Substitutions in an antibody Fv designed against a Streptococcus hyointestinalis phage protein

Target, a phage protein from Streptococcus hyointestinalis, or possibly one domain of it: MTNEEIEELLSHLKELVARDAFYTVLRGGRKVAIKNELIKKVVPSLKVSDFNKKELDYNGSGEYIFVFITQEGMKFYIKFKFVFNKGKEKVKFISFHYAELRNA

Starting Fv: VH: EVQLVESGGGLVQPGGSLRLSCAASGYTFSDFEIHWVRQAPGKGLEWIGGILPENGKTIFSPKFKGRFTISADTSKNTAYLQMNSLRAEDTAVYYCARTFLMGSLRYWGQGTLVTVSS VL: DIQMTQSPSSLSASVGDRVTITCRASSSNLNIIFHWYQQKPGKAPKLLIYSATRLKSGVPSRFSGSRSGTDFTLTISSLQPEDFATYYCQQIDYYTGISTFGQGTKVEIK

Modelled complex:
């Protein structure tokens, strides 16, 4: 992905999160541990340099999954996709948790 | 930078066949769909279909299914539109385009002209 | 197959005018994604607005998009000479990926 594309992606993500158009999913029978308030604090600080990868969602209609890992301060692993239902777009956070340090 | 370049257009007789190429550069080719869109002279845009090169899965407008096929060669970073049993009504500029968010066609080639005439 | 009605098919306006172009899907299906494209003579189309309301990077802020159900509107708040072009809406069925373009709206500057 180009830096311009990542900037557009981030702008799209940040706008949806700012207007509460997002939700989290259970993983392994547990909720994502991060509260919505923390999501709303971390997401605005995401930068192009935090982009990690794009994946295909093989459980969906060929939708893209985006992965960010924050590079400054506390490391977060953030995995999400855009979803659409009844004319409304939302962010579905598949993962949002503190990432372990390289030696932890 | 992302670039798409169509080639293979030209003059062809009715009933003939033609294969168009869409050479892609500036991104990981397998990661994004390539779609084909045509425009007859003085007419609007018409969506033909698309392919995801990673798995070869295609989507077609019902109008074109059966006569046109779309393929991709990830070793050459190239998508193809194979057109068979061509008719005068298939005369158009043919564009390839790469998708981004929500299936939007973010990058377009310059187009290649196909003329079907005797 | 979902049909699009794009209106008007053409219009003439003066520099500075507010211009509105509308697309309507024939289905009550709300799982439709909309995009807007601009095409100048002799050139490939360019993406203006994606997901009904979001400006592509580098598109002037005088362009905006809105959605009400299956009605989608492109607005140019103050028409400029470089906005002479044909505008197309595109719909995509979210689940099937099948797409259709509107027939286009030619905008002519008086």

The site spans a helical surface bearing target E5, E8, L9 and H12, and strands bearing target K54, L56, Y64, F66, F82 and F84. Numbering is sequential along each chain. Every structure and binding outcome here is predicted, and none is measured.

Step 1 makes heavy-chain D31S+Y107N. In CDR-H1, D31 rests against target K54 and forms a backbone hydrogen bond with it, while Y107 in CDR-H3 lies on target E5. The predicted verdict is roughly neutral for binding, and the starting design is kept. Serine preserves the hydrogen bond, asparagine only grazes target E5, and heavy-chain R106 gains a salt bridge to that glutamate, which may offset the lost packing.

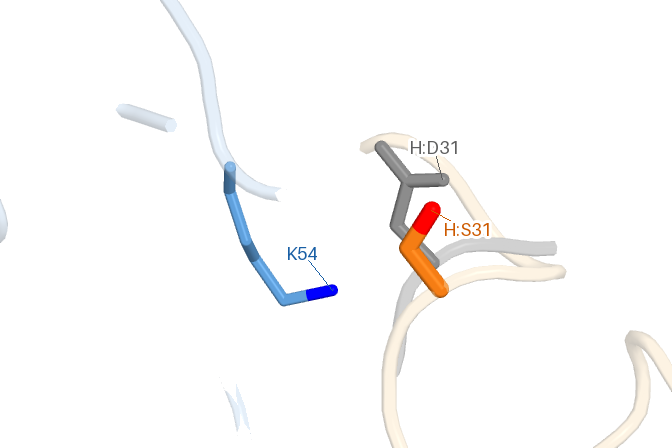
Heavy-chain D31S, with the old side chain in gray, the new one in orange and target K54 in blue. Only one of the repeated predictions is pictured each time, with dashes for its possible hydrogen bonds; the discussion ignores those that don't recur across predictions.

Step 2 combines heavy-chain F100Y + light-chain N31D. F100 in CDR-H3 touches target M1 and E5, and N31 in CDR-L1 hydrogen-bonds to the backbone of target K86. The variant is predicted to lose much of its affinity. No reliable pose emerges, so any reason is tentative, but an added hydroxyl may fit poorly, and aspartate cannot donate a hydrogen bond as asparagine does.

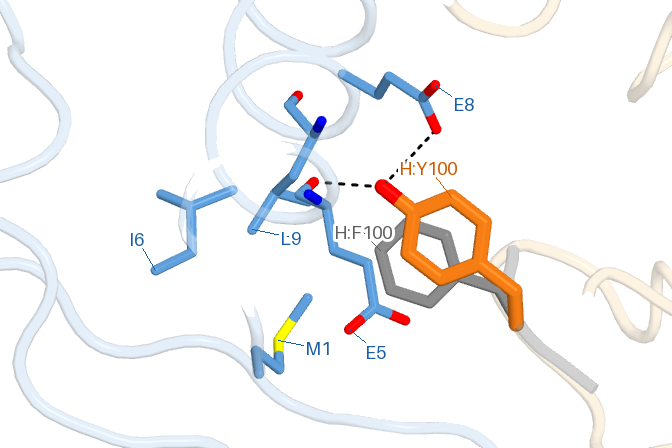
Heavy-chain F100Y with target M1, E5, I6, E8 and L9.

Step 3 tries heavy-chain R106Y + light-chain N31G. R106 in CDR-H3 forms salt bridges with target E4 and E8, and N31 bonds to target K86. For this variant, predicted binding deteriorates. Its placement is uncertain, and the effects of the two substitutions cannot be separated.

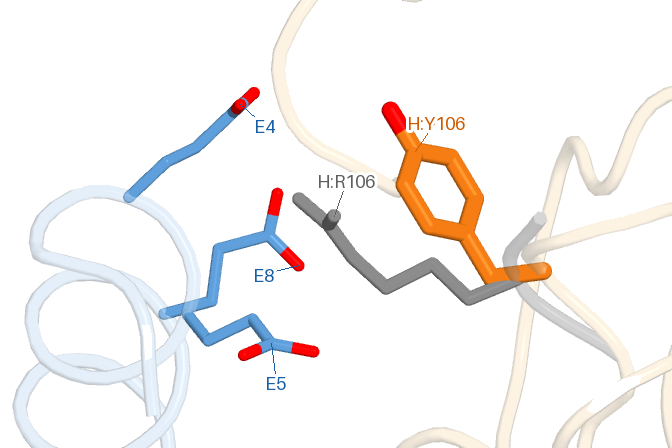
Heavy-chain R106Y with target E4, E5 and E8.

Step 4 pairs heavy-chain F100Y + light-chain Y95W. F100 sits against target M1 and E5, while Y95 in CDR-L3 only brushes target S61 and N85. The binder is expected to hold on more loosely than the best design so far, and its contacts are unresolved. Two losses now share F100Y, suggesting that the hydroxyl is unwelcome, although neither isolates it.

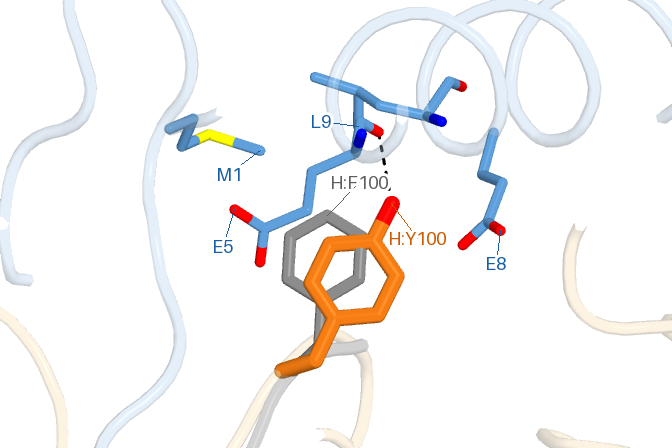
Heavy-chain F100Y with target M1, E5, E8 and L9.

Step 5 makes heavy-chain E54R+R106G. E54 in CDR-H2 touches target L56, and R106 pairs with target E4 and E8. The change is computed to be strongly destabilizing for binding, with no dependable structure. Charge reversal in one loop or added flexibility in the other could be responsible.

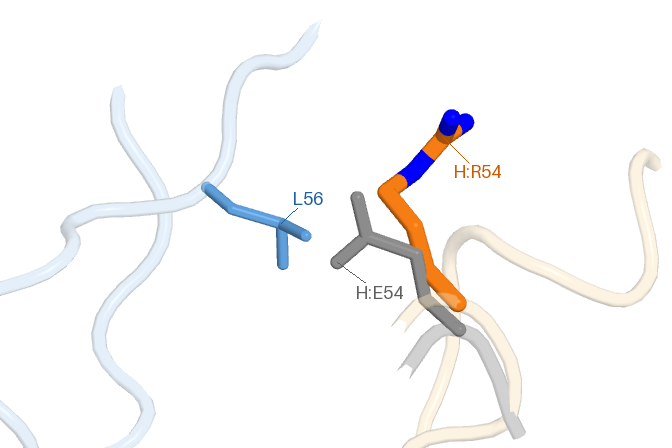
Heavy-chain E54R with target L56.

Step 6 introduces heavy-chain R106L + light-chain R54T. R106 bridges to target E4 and E8. R54 in CDR-L2 packs against and hydrogen-bonds to target H12, forms salt bridges with target E15 and E89, and lies near the like charge of target R19. The variant gains predicted affinity and becomes the best design so far.

Leucine scarcely reaches target E5, and threonine keeps the packing against target H12. Target E8 gains a contact with heavy-chain F100 and a hydrogen bond from light-chain Y50, while heavy-chain E33 adds a backbone hydrogen bond to target Y64. Some contacts lapse, including that of light-chain S57 with target E4. Shorter, neutral side chains may let the surfaces settle together and relieve repulsion from target R19, outweighing the lost salt bridges, but the gain belongs to the pair.

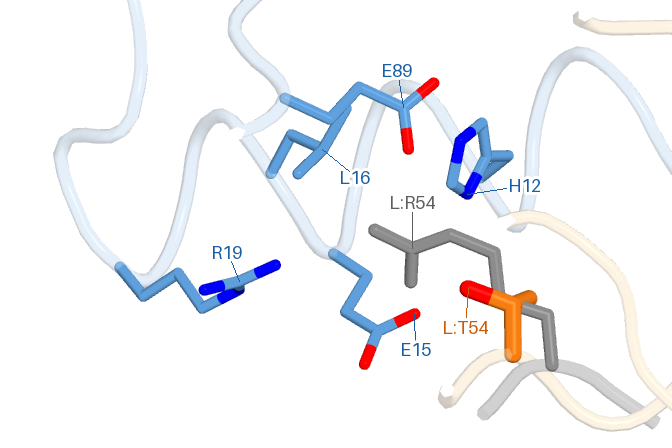
Light-chain R54T with target H12, E15, L16, R19 and E89.

Step 7 applies light-chain T54Q+Y94E to this new design. T54 touches target H12, and Y94 in CDR-L3 lies against target E63, V83 and F84, hydrogen-bonding to the glutamate. Modelled binding deteriorates sharply, leaving no trustworthy pose. A plausible cause is the exchange of an aromatic hydrogen-bond donor for a negative charge beside target E63, though the longer glutamine may contribute.

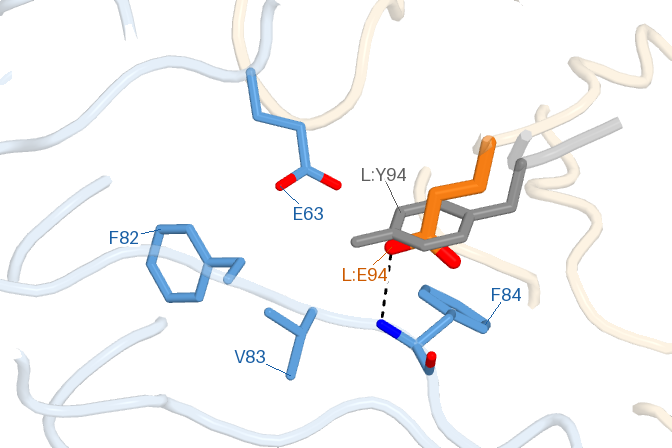
Light-chain Y94E with target E63, F82, V83 and F84.

Step 8 tests heavy-chain F32Y + light-chain N31R. F32 in CDR-H1 nestles among target M1, K54 and Y64, while N31 now only skims target F84 and K86. The binder is predicted to hold on far more loosely than the best design so far. The new contacts cannot be assigned, but there may be too little room for the hydroxyl or the long arginine.

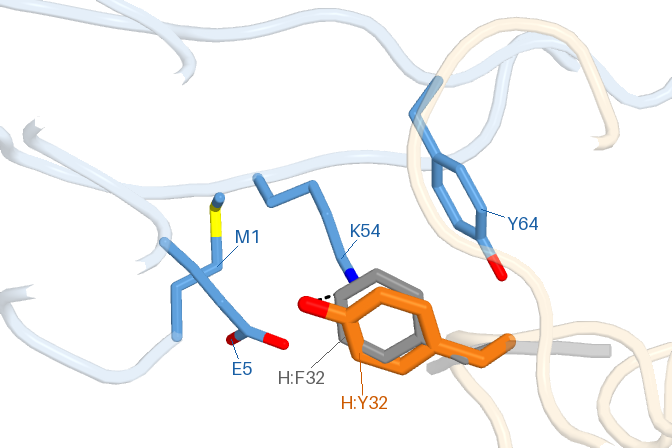
Heavy-chain F32Y with target M1, E5, K54 and Y64.

Step 9 makes heavy-chain D31Y + light-chain S57Y. D31 has a backbone hydrogen bond to target K54, and S57 in CDR-L2 has both backbone and side-chain hydrogen bonds to target E8. The predicted effect is destabilizing for binding. The light-chain tyrosine lies on target E8 but keeps only the backbone bond. The heavy-chain tyrosine engages target Y64, which loses its contacts with heavy-chain F32, E33 and T99. The added bulk appears to displace more useful interactions than it supplies.

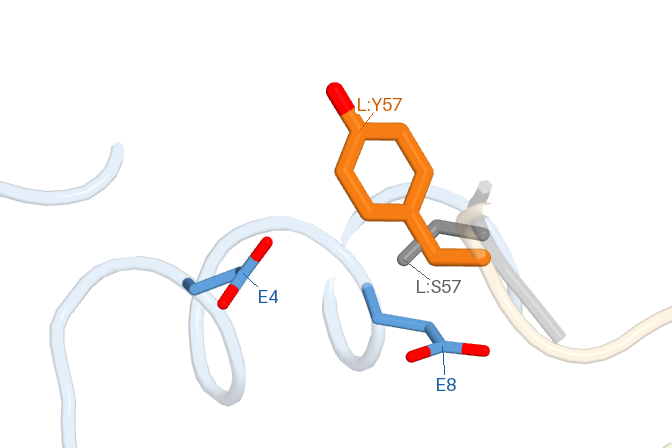
Light-chain S57Y with target E4 and E8.

Step 10 combines heavy-chain L101F + light-chain Y94D. L101 in CDR-H3 sits among target L9, H12, F66 and F82, and Y94 contacts target E63, V83 and F84. The variant suffers a large loss of predicted affinity and cannot be placed reliably. Phenylalanine may overfill a largely hydrophobic pocket, and an acid at light-chain position 94 may again repel target E63.

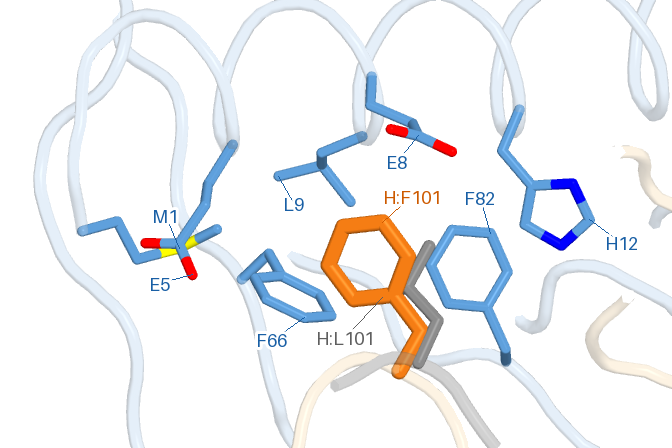
Heavy-chain L101F with target residues including L9, H12, F66 and F82.

Step 11 tries heavy-chain F100T + light-chain I33T. F100 now rests on target E5 and E8, and I33 in CDR-L1 on target F84. Binding is expected to deteriorate greatly. The geometry is unresolved, but both substitutions shrink a nonpolar side chain and add a hydroxyl, which probably weakens packing.

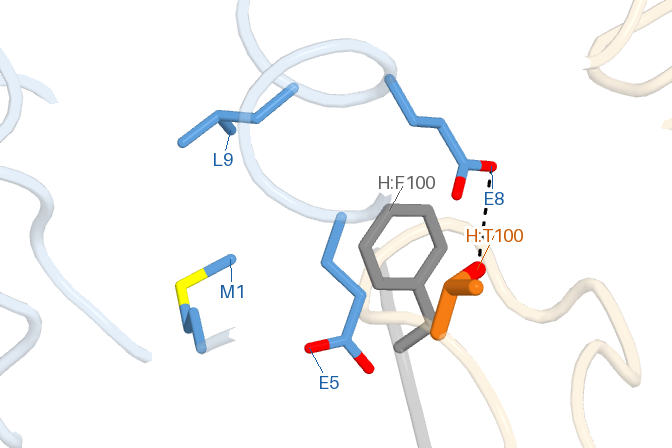
Heavy-chain F100T with target M1, E5, E8 and L9.

Step 12 makes light-chain I32S+Y50R. I32 in CDR-L1 has only marginal contact with target F84, whereas the framework residue Y50 lies against target E8 and H12 and hydrogen-bonds to the former. The modelled binder holds on more loosely than the best design so far. Serine remains marginal, and arginine forms a salt bridge with target E8 but leaves target H12. Elsewhere, heavy-chain D31 gains a salt bridge to target K54, while heavy-chain E33 and T99 lose their hydrogen bonds to target Y64. The new charge pairs apparently do not repay these losses.

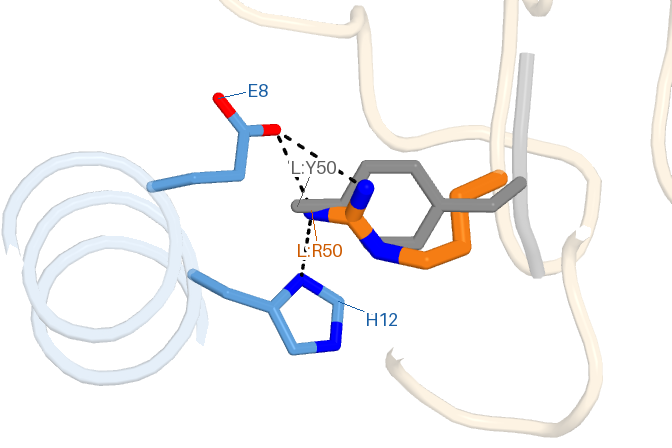
Light-chain Y50R with target E8 and H12.

Step 13 tests light-chain N31S+Y50H. N31 lightly touches target F84 and K86, and Y50 spans target E8 and H12. The computed verdict is strongly destabilizing for binding, and no clear pose results. Histidine may be too short to reproduce the tyrosine's combination of packing and hydrogen bonding, although the serine could also matter.

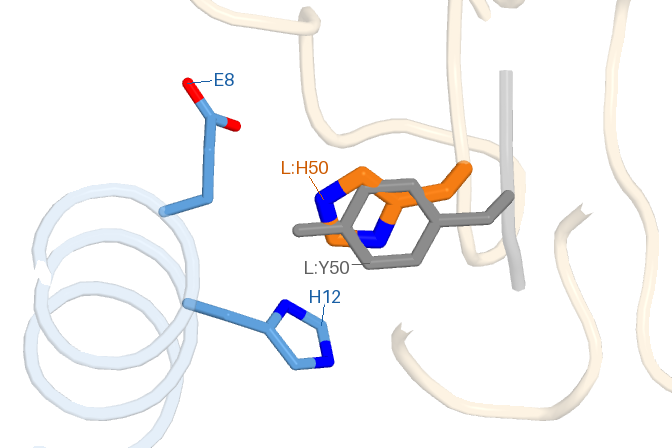
Light-chain Y50H with target E8 and H12.

Step 14 introduces heavy-chain T99D+L106Y, both in CDR-H3. T99 hydrogen-bonds to target Y64, and L106 just reaches target E5. The variant is predicted to gain affinity and becomes the best design so far.

Aspartate keeps the hydrogen bond and also packs against target Y64, while tyrosine settles on target E8. Heavy-chain F100 gains contacts with target M1 and F66, and heavy-chain L101 with target E8, although light-chain K56 loses its salt bridge to that glutamate. A carboxylate is a good acceptor for a tyrosine hydroxyl, and together the substitutions seem to seat the loop more snugly. Heavy-chain Y106 also appears in the loss at step 3, so either light-chain N31G drives that result or the tyrosine's value depends on its surroundings.

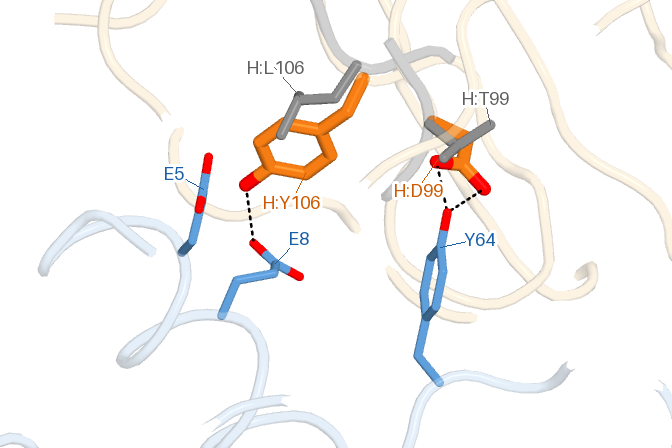
Heavy-chain T99D+L106Y with target E5, E8 and Y64.

Step 15 applies heavy-chain L52G + light-chain S51Y to the updated design. L52 in CDR-H2 touches target L56, and S51 in CDR-L2 hydrogen-bonds to target E89. Predicted binding deteriorates severely, without a credible bound arrangement. Glycine presumably gives up a hydrophobic contact, and tyrosine may crowd a space suited to serine.

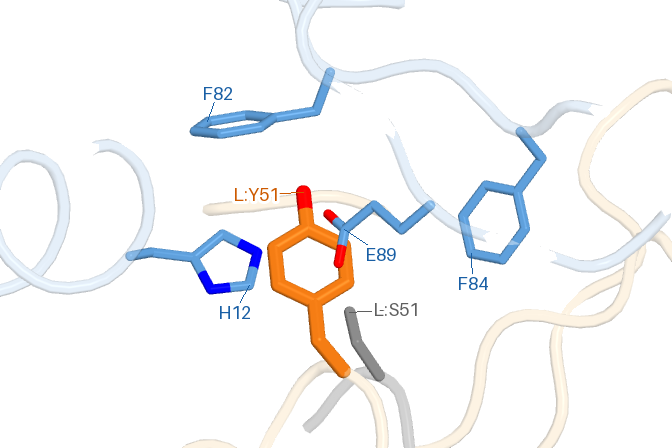
Light-chain S51Y with target H12, F82, F84 and E89.

Step 16 pairs heavy-chain D31L + light-chain Y95M. D31 has packing and a backbone hydrogen bond with target K54, and Y95 grazes target F84 and N85. The binder is expected to hold on about as tightly as the best design so far, which is kept. Leucine retains the backbone bond and touches target L56, while methionine makes no lasting contact. Neither original side chain seems essential.

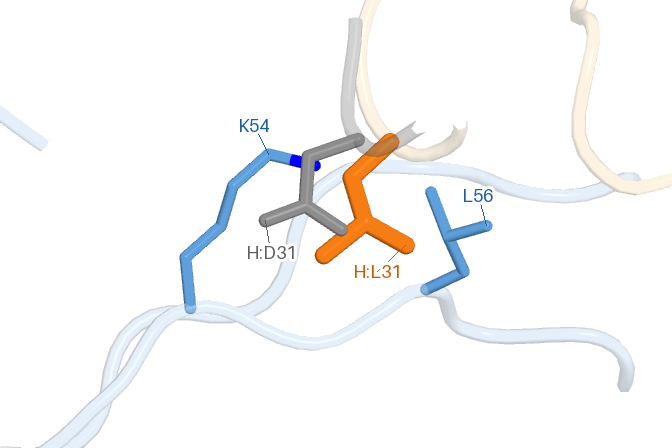
Heavy-chain D31L with target K54 and L56.

The best design overall comes from step 14 and differs from the start by heavy-chain T99D+R106Y and light-chain R54T. It is predicted to bind far better than the starting Fv, with moderate confidence in the modelled interface.

Final Fv: VH: EVQLVESGGGLVQPGGSLRLSCAASGYTFSDFEIHWVRQAPGKGLEWIGGILPENGKTIFSPKFKGRFTISADTSKNTAYLQMNSLRAEDTAVYYCARDFLMGSLYYWGQGTLVTVSS VL: DIQMTQSPSSLSASVGDRVTITCRASSSNLNIIFHWYQQKPGKAPKLLIYSATTLKSGVPSRFSGSRSGTDFTLTISSLQPEDFATYYCQQIDYYTGISTFGQGTKVEIK

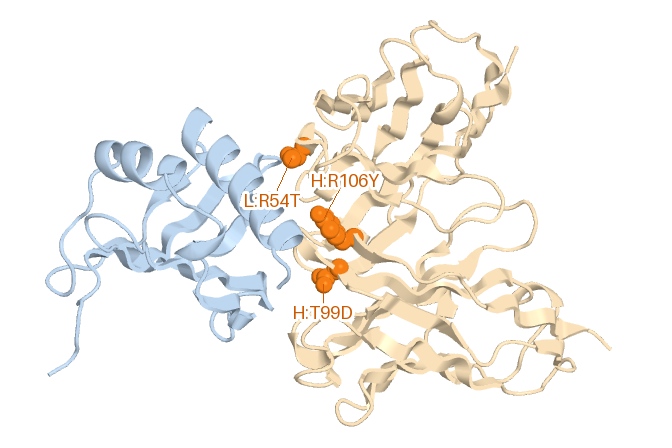
The whole final complex, with the target in pale blue, the binder in pale orange and the side chains that differ from the start as orange spheres.

The predictions favor an interface built around heavy-chain CDR-H3, with phenylalanine at 100 against the target helix, leucine at 101 among target L9, H12, F66 and F82, and methionine at 102 on target F82 and F84. Flanking these, heavy-chain D99 bonds to target Y64 and Y106 covers target E8, a pair favored jointly, while the unvaried heavy-chain R98 forms a salt bridge with target E5. Heavy-chain F32 and L52 and light-chain I33 supply nonpolar packing. Light-chain positions 50 and 94 appear to suit tyrosines that both pack and hydrogen-bond to target glutamates, and light-chain 51, 54 and 57 suit small polar residues.

Because all substitutions come in pairs, the cautions are inferences. The predictions disfavor resizing or adding hydroxyls to the nonpolar contacts, placing acids near target E63, replacing light-chain Y50 and disturbing the hydrogen bonds to target Y64. Every variant that changes light-chain N31 also fares worse. Although the site is rich in glutamate, the predictions favor close packing and well-placed hydrogen bonds over additional salt bridges.